The target is leucyl/phenylalanyl-tRNA--protein transferase from the Terrabacteria group. Its site combines helices, strands and loops, mostly near the N-terminus.

Target sequence: MQYDIASIIQGYAQGYFLMADDNDCLGWYGSRDRTLIPLDERFRYPKSLQRVLNQERFTVAINRDFAAVVAGCANRESTWISQELQEIYRLLYQTGYAYSFETWQGEELAGGILGIVIGGAFIGESMFYRIPEGSKVAMVKLVERLRQREFVMFDAQMMNPHLERFGAYRIKDKEYKTLLEKALLSPSTLI

Starting 87-residue minibinder: MKVEKLSAEELINRNRVLQRVVREEWEKGEPDLEPAILARIGDRKVFIGNGIDDDGNPSYVVYDIATKEEHELKSEEELRAFLESLE

Co-folded model of the target and the binder:
């Protein structure tokens, strides 16, 4: 199946995102309320996670094993990450738009966050872990990296209780699209 | 996945299906996701988003990817007329 990467990126750049429906059919979606992870002082996390961070048990990598992160995310979220969407993530990786932000213990993948980067926007698609705390540490380290690289936004798409502990907040779609336009003009790179 | 070229009628039929899904979710109090159709109509590439406004009425947004113009439409009749104008 041939994919039009340019149209896919245009969709994300306009505030839409892909998901598979209950019949494994790929579709575009928007949302009236979008969830962001704050990159400013509102970002926070539980005291128990601070203790894990102080132990420095994990090392961070970007795109060390993108395929493993996609596979891990798809296994966990099989209802909306279809085989077709996995192929799209692979192509976005090959063309420089998709990234995995990973935590490792030596040669063992501890966790990862799968996202799409367009300008100064990091659009978080999914995350998973194999070792307890792997994805939570990845989240904190990713925010540090996005701050360093002067990203404008960390889009998490939809709220869930896991994200609230990090200070996640909702904004209306019109405000989201305005912020996204600003982010797209930023020369930021995740590298 | 390819961007399909669709007529105004084909787009109306597909959006009608999506509006039923959106209505069901709205009635449950979970109106967060708004399904959209990416398609070509005439010589334009558009997203057509399906939602429900604060008063419980159907709403549609036709977004032209090339020009970045948005057209908010408040009924299926308005959507049909607008899509027909693009054919």
């Amino acid at each position: 199946m041939q994919y039009d990467i340019a149209s896919i990126i245009q969709g994300y750049a306009q505030g839409y995102f892909l998901m598979a429906d209950d019949n494994d059919c790929l579709g575009w979606y928007g949302s009236r309320d979008r969830t962001l992870i704050p990159l400013d002082e509102r970002f926070r996390y539980p005291k128990s996670l601070q203790r894990v961070l102080n132990q420095e048990r994990f090392t961070v990598a970007i795109n060390r094993d993108f395929a493993a992160v996609v596979a891990g995310c798809a296994n966990r979220e099989s209802t909306w990450i279809s085989q077709e969407l996995q192929e799209i993530y692979r192509l976005l990786y090959q063309t420089g738009y998709a990234y995995s932000f990973e935590t490792w213990q030596g040669e063992e993948l501890a966790g990862g966050i799968l996202g799409i980067v367009i300008g100064g926007a990091f659009i978080g698609e999914s995350m998973f872990y194999r070792i307890p705390e792997g994805s939570k540490v990845a989240m904190v380290k990713l925010v540090e990296r996005l701050r360093q690289r002067e990203f404008v936004m960390f889009d998490a798409q939809m709220m869930n209780p896991h994200l609230e502990r990090f200070g996640a907040y909702r904004i209306k779609d019109k405000e989201y699209k305005t912020l996204l336009e600003k982010a797209l003009l930023s020369p930021s790179t995740l590298i | 996945m390819k961007v399909e070229k669709l007529s105004a009628e084909e787009l109306i039929n597909r959006n009608r299906v999506l509006q039923r899904v959106v209505r069901e979710e709205w009635e449950k109090g979970e109106p967060d996701l708004e399904p959209a159709i990416l398609a070509r109509i005439g010589d334009r590439k558009v997203f057509i988003g399906n939602g429900i406004d604060d008063d419980g009425n159907p709403s549609y947004v036709v977004y032209d990817i090339a020009t970045k113009e948005e057209h908010e439409l408040k009924s299926e009749e308005e959507l049909r007329a607008f899509l027909e104008s693009l054919e």

Every structure and binding effect described here is computed, not measured. Each trial makes substitutions in the parent, the best binder so far.

## Trial 1

What does p.Asn15Ser/p.Glu70Lys do? It ranks higher and becomes the parent. On strand 4, Lys70 trades glutamate's salt bridge to target Lys177 for one to target Glu181, and hydrogen-bonds to target Gln14. Helical position 15 makes no lasting contact either way, so the charge reversal is the likelier, though unproven, cause.

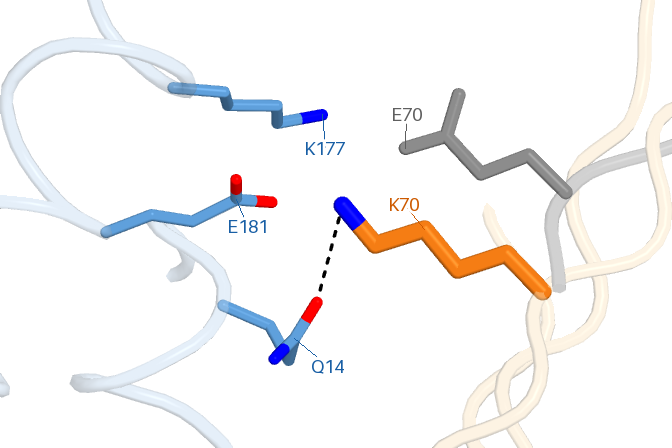
p.Glu70Lys (old side chain gray, new orange) with target Gln14, Lys177 and Glu181 (blue). Here and below, any dashes link polar atoms that lie close in one sampled model; a bond that most other predictions lack is treated as absent in the text.

## Trial 2

How does p.Asp32Leu/p.Glu34Ala/p.Tyr63Phe fare? Predicted affinity decreases sharply. In the parent, Asp32 and Glu34 pair with the backbone of target Arg32 and Gly30, and Tyr63 hydrogen-bonds to target Gln10 and Gln14. The variant cannot be placed reliably, so its contacts are unknown.

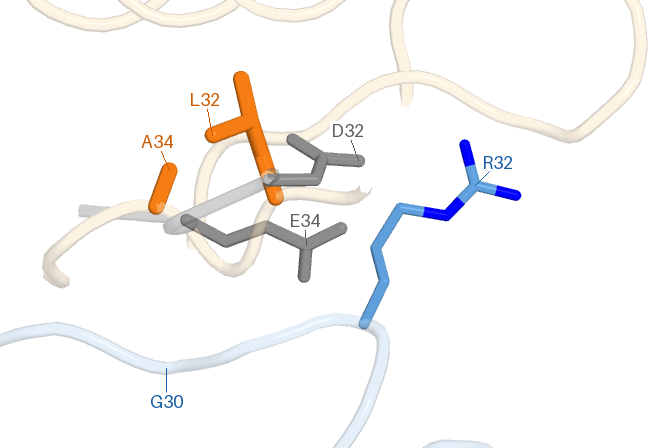
p.Asp32Leu/p.Glu34Ala laid onto the parent's pose, with target Gly30 and Arg32.

## Trial 3

What follows from p.Lys2Gly/p.Lys45Asn? It is predicted to weaken binding. Loop position 2 stops packing against target Met1, and strand 2 loses Lys45's salt bridge to target Asp4, which a short, neutral asparagine cannot replace.

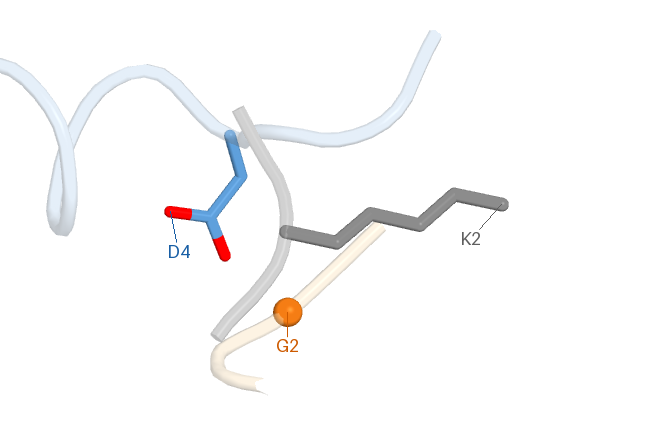
p.Lys2Gly near target Asp4, with the parent laid onto the new pose.

## Trial 4

Where does p.Met1Phe/p.Ala36Leu/p.Ile65Thr rank? It ranks lower. Leu36 adds packing against target Tyr29, but Phe1 loses target Trp28, and Thr65 exchanges packing against target Ser7 and Gln10 for a backbone hydrogen bond. The lost nonpolar contact may outweigh the gains.

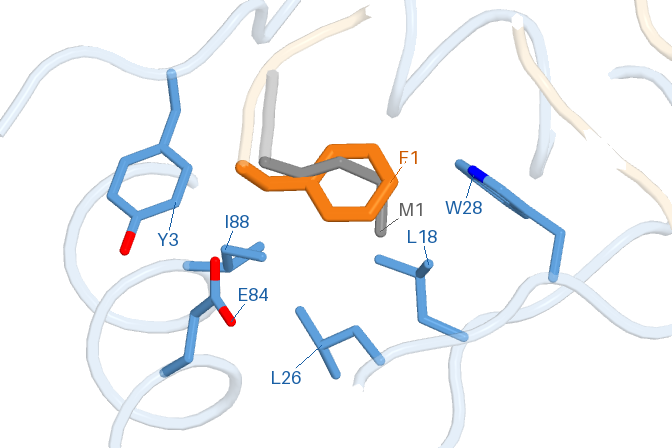
p.Met1Phe with target Tyr3, Leu18, Leu26, Trp28 and Glu84.

## Trial 5

What comes of p.Glu25Gln/p.Pro31Ser/p.Tyr63Phe? Predicted affinity increases, and all three carry forward. On strand 3, Phe63 loses tyrosine's hydrogen bonds but still rests against target Gln14. Ser31's backbone now bonds to target Arg32, which binder Trp26 and Ile52 also contact; Gln25 stays off the interface. Removing proline may let the loop settle around that arginine.

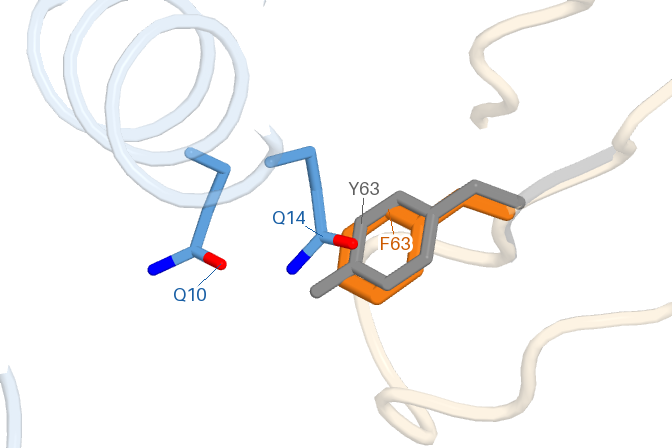
p.Tyr63Phe with target Gln10 and Gln14.

## Trial 6

How does p.Gly49Val/p.Phe63Ser/p.Ile65His compare? It is predicted to be very harmful. Val49 reaches target Tyr16 as binder Ala36 loses it, while Ser63 and His65 add hydrogen bonds to target Gln14 and Ser7. Crowding where glycine left room is possible, but the contacts do not explain so large a drop.

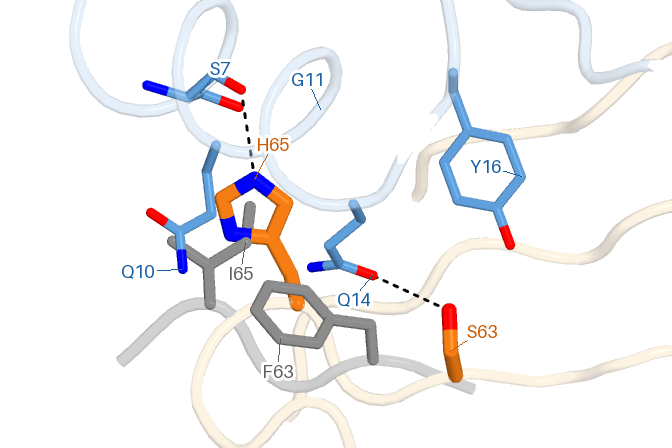
p.Phe63Ser/p.Ile65His with target Ser7, Gln10, Gln14 and Tyr16.

## Trial 7

What does p.Lys45Arg/p.Ile52Thr change? It is predicted to be harmless, and the parent stays. Arg45 loses a hydrogen bond to target Ser7 but keeps the bridge to target Asp4, suggesting that charge matters more. The smaller Thr52 only grazes target Arg32.

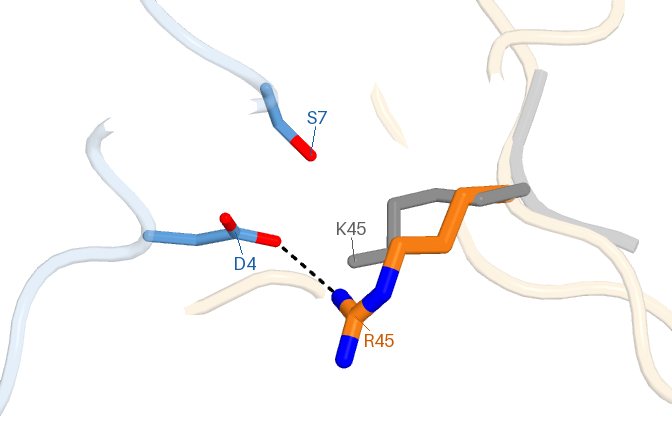
p.Lys45Arg with target Asp4 and Ser7.

## Trial 8

What happens with p.Met1Leu/p.Glu34Val/p.Gly49Arg? Predicted affinity decreases. Leu1 shifts toward target Leu18 and Leu26, giving up backbone pairing with target Gln2. On strand 1, Val34 loses the salt bridge to target Arg32. A new bridge from Arg49 to target Asp173 apparently cannot compensate.

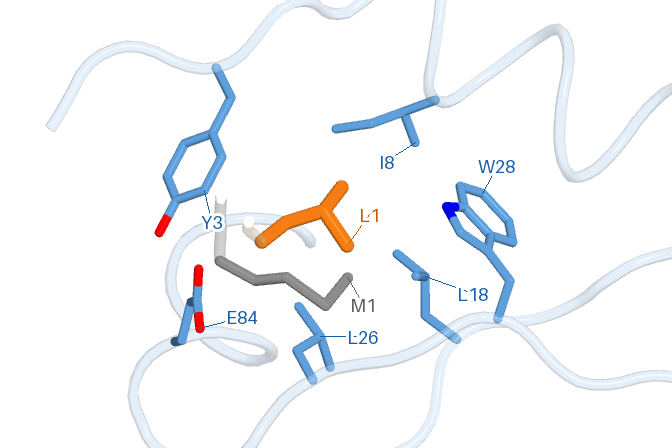
p.Met1Leu near target Leu18, Leu26 and Glu84, with the parent laid onto the new pose.

## Trial 9

Where does p.Lys2Glu/p.Asp32Gly/p.Ile52Val land? It ranks about level and is not kept. Gly32 loses aspartate's backbone bond and salt bridge to target Arg32, but also its repulsion with target Asp33, perhaps an even trade. Val52 still touches target Arg32, and position 2 remains peripheral.

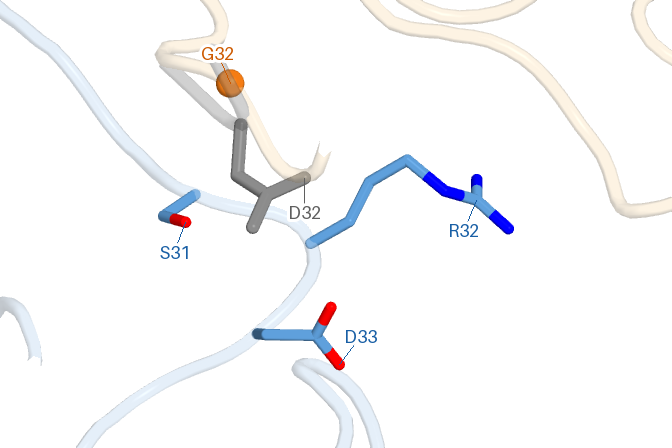
p.Asp32Gly with target Ser31, Arg32 and Asp33.

## Trial 10

What is the effect of p.Trp26Glu/p.Ser31Tyr/p.Phe63Ser? Predicted affinity hardly moves, so the parent remains. Tyr31 packs against target Arg32, possibly standing in for the lost Trp26. Ser63 only brushes target Gln14, suggesting that the ring there is dispensable.

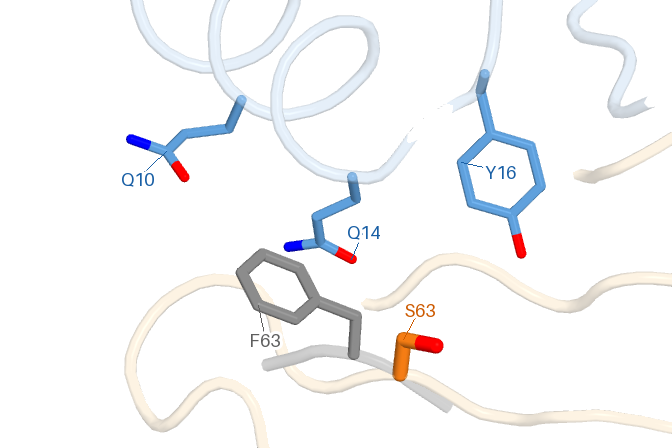
p.Phe63Ser with target Gln10, Gln14 and Tyr16.

## Trial 11

How does p.Glu34Asn/p.Lys68Ser fare? It is predicted to weaken binding greatly. Asn34 keeps the backbone pairing but offers target Arg32 only a hydrogen bond, and Ser68 on strand 4 loses target Gln10. The missing negative charge at 34 is a plausible cause.

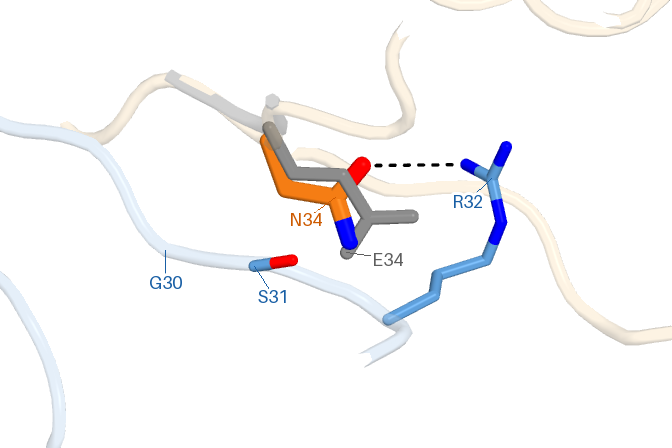
p.Glu34Asn with target Gly30, Ser31 and Arg32.

## Trial 12

What does p.Pro35Lys/p.Phe47Ile do? It ranks far lower. Lys35 contacts target Tyr29 much as proline does. On strand 2, Ile47 keeps target Tyr16 but loses target Gly11 and Trp28, perhaps because a branched chain cannot span the ring's space. Binder Glu34 also loses its salt bridge.

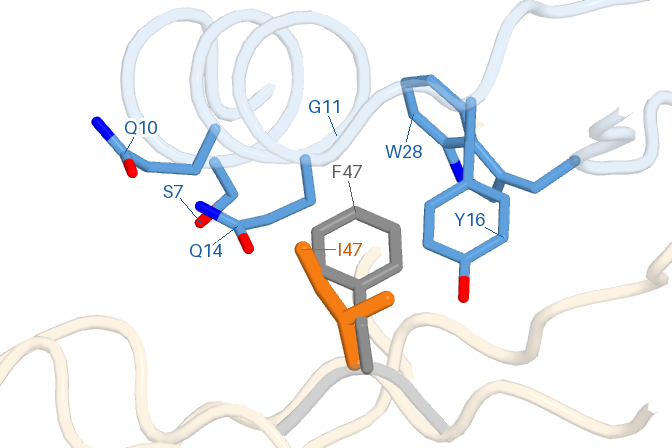
p.Phe47Ile with target Gln10, Gly11, Tyr16 and Trp28.

## Trial 13

What follows from p.Phe47Tyr/p.Ile65Phe? The pair is predicted to be harmless but is not adopted. Tyr47 preserves the ring's packing and adds hydrogen bonds to target Ser7, Gly11 and Trp28. Phe65 covers target Ser7 and Gln10 as isoleucine does. The cost of burying a hydroxyl may cancel its new bonds.

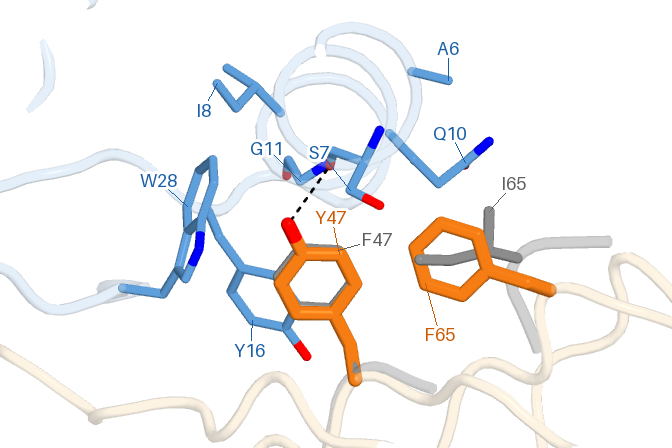
p.Phe47Tyr/p.Ile65Phe with target Ser7, Gln10, Gly11, Tyr16 and Trp28.

## Trial 14

How does p.Ser31Trp/p.Lys45Tyr compare? Predicted affinity decreases steeply. Trp31 loses the backbone bond to target Arg32, and Tyr45 loses the polar links to target Asp4 and Ser7. Neither bulky ring finds much packing in return.

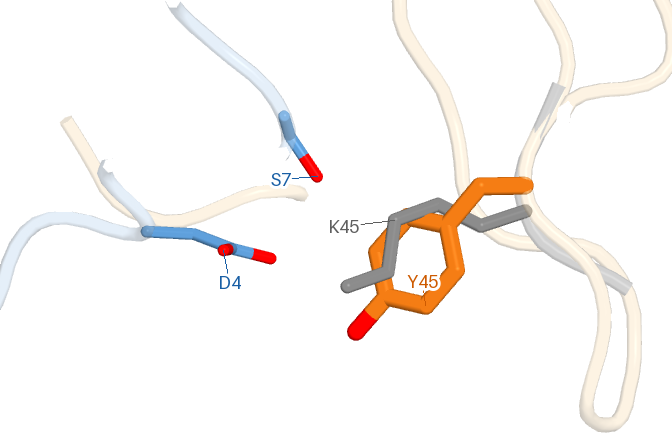
p.Lys45Tyr with target Asp4 and Ser7.

## Trial 15

What comes of p.Lys2Glu/p.Glu34Tyr/p.Lys45Val? It is predicted to be harmful. Position 2 stays marginal, while positions 34 and 45 lose their salt bridges to target Arg32 and Asp4. Tyr34 gains packing against target Tyr16 and hydrogen bonds to target Asp173 and Lys177, seemingly too little to compensate.

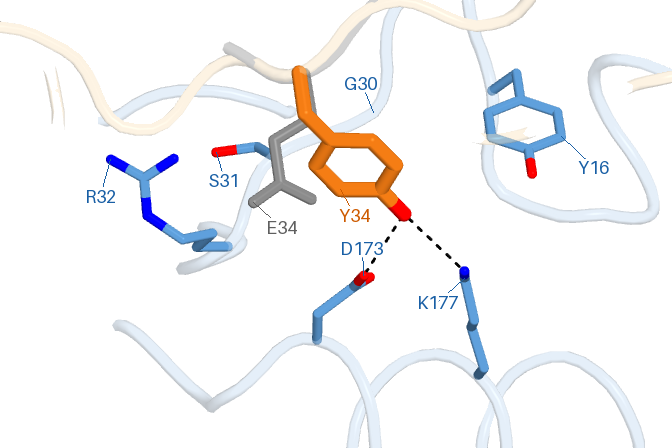
p.Glu34Tyr with target Tyr16, Arg32, Asp173 and Lys177.

## Trial 16

What happens with p.Met1Arg/p.Val61Ser? It is predicted to strengthen binding and becomes the parent. Arg1 keeps methionine's backbone pairing with target Gln2 and adds a salt bridge to target Glu84. On strand 3, Ser61 hydrogen-bonds to target Tyr16, which valine scarcely reaches. Either substitution, or both, could account for the gain.

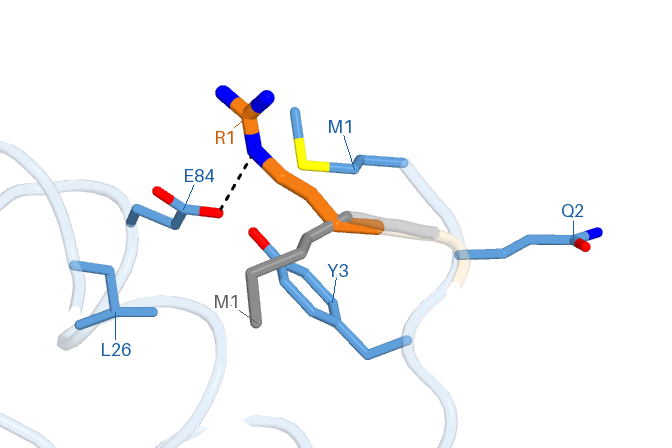
p.Met1Arg with target Met1, Gln2, Tyr3 and Glu84.

## Trial 17

Where does p.Asp32Glu/p.Glu34Phe/p.Phe47Leu rank? It ranks much lower. Positions 32 and 34 keep their backbone bonds, but both lose salt bridges to target Arg32. Leu47 loses target Gly11, and binder Arg1 releases target Gln2 and Glu84. Phe34's broader packing appears a poor replacement.

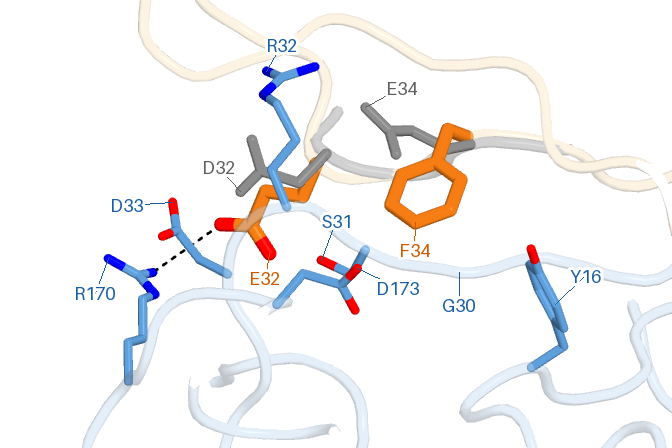
p.Asp32Glu/p.Glu34Phe with target Tyr16, Gly30, Arg32, Asp33 and Asp173.

## The resulting design

Which design ranks highest? The one from trial 16, far above the start, carrying p.Met1Arg/p.Asn15Ser/p.Glu25Gln/p.Pro31Ser/p.Val61Ser/p.Tyr63Phe/p.Glu70Lys.

Its sequence: RKVEKLSAEELINRSRVLQRVVREQWEKGESDLEPAILARIGDRKVFIGNGIDDDGNPSYSVFDIATKEKHELKSEEELRAFLESLE

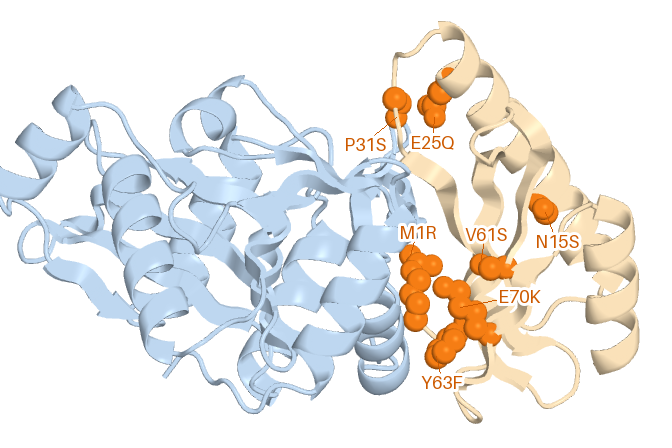
The final complex, with the target pale blue, the binder pale orange and side chains that differ from the start as orange spheres.

What does this target want from a binder? Because substitutions always come in groups, individual roles are inferred. The predictions favor a strand whose positions 34 and 36 pair with the backbone of target Gly30 and Trp28, with nonpolar Leu33, Pro35 and Leu38 covering nearby target aromatics. They favor glutamate at 34 for target Arg32, a positive charge at 45 for target Asp4, and an aromatic ring at 47 against target Gly11, Tyr16 and Trp28. Arg1, Ser31, Ser61 and Lys70 accompany the gains, and a large nonpolar residue seems to suit 65, while 52 and 63 appear more tolerant.

The predictions disfavor neutral residues at 34 or 45, aliphatic ones at 47 and, less certainly, replacing Gly49, even when the variant gains contacts elsewhere.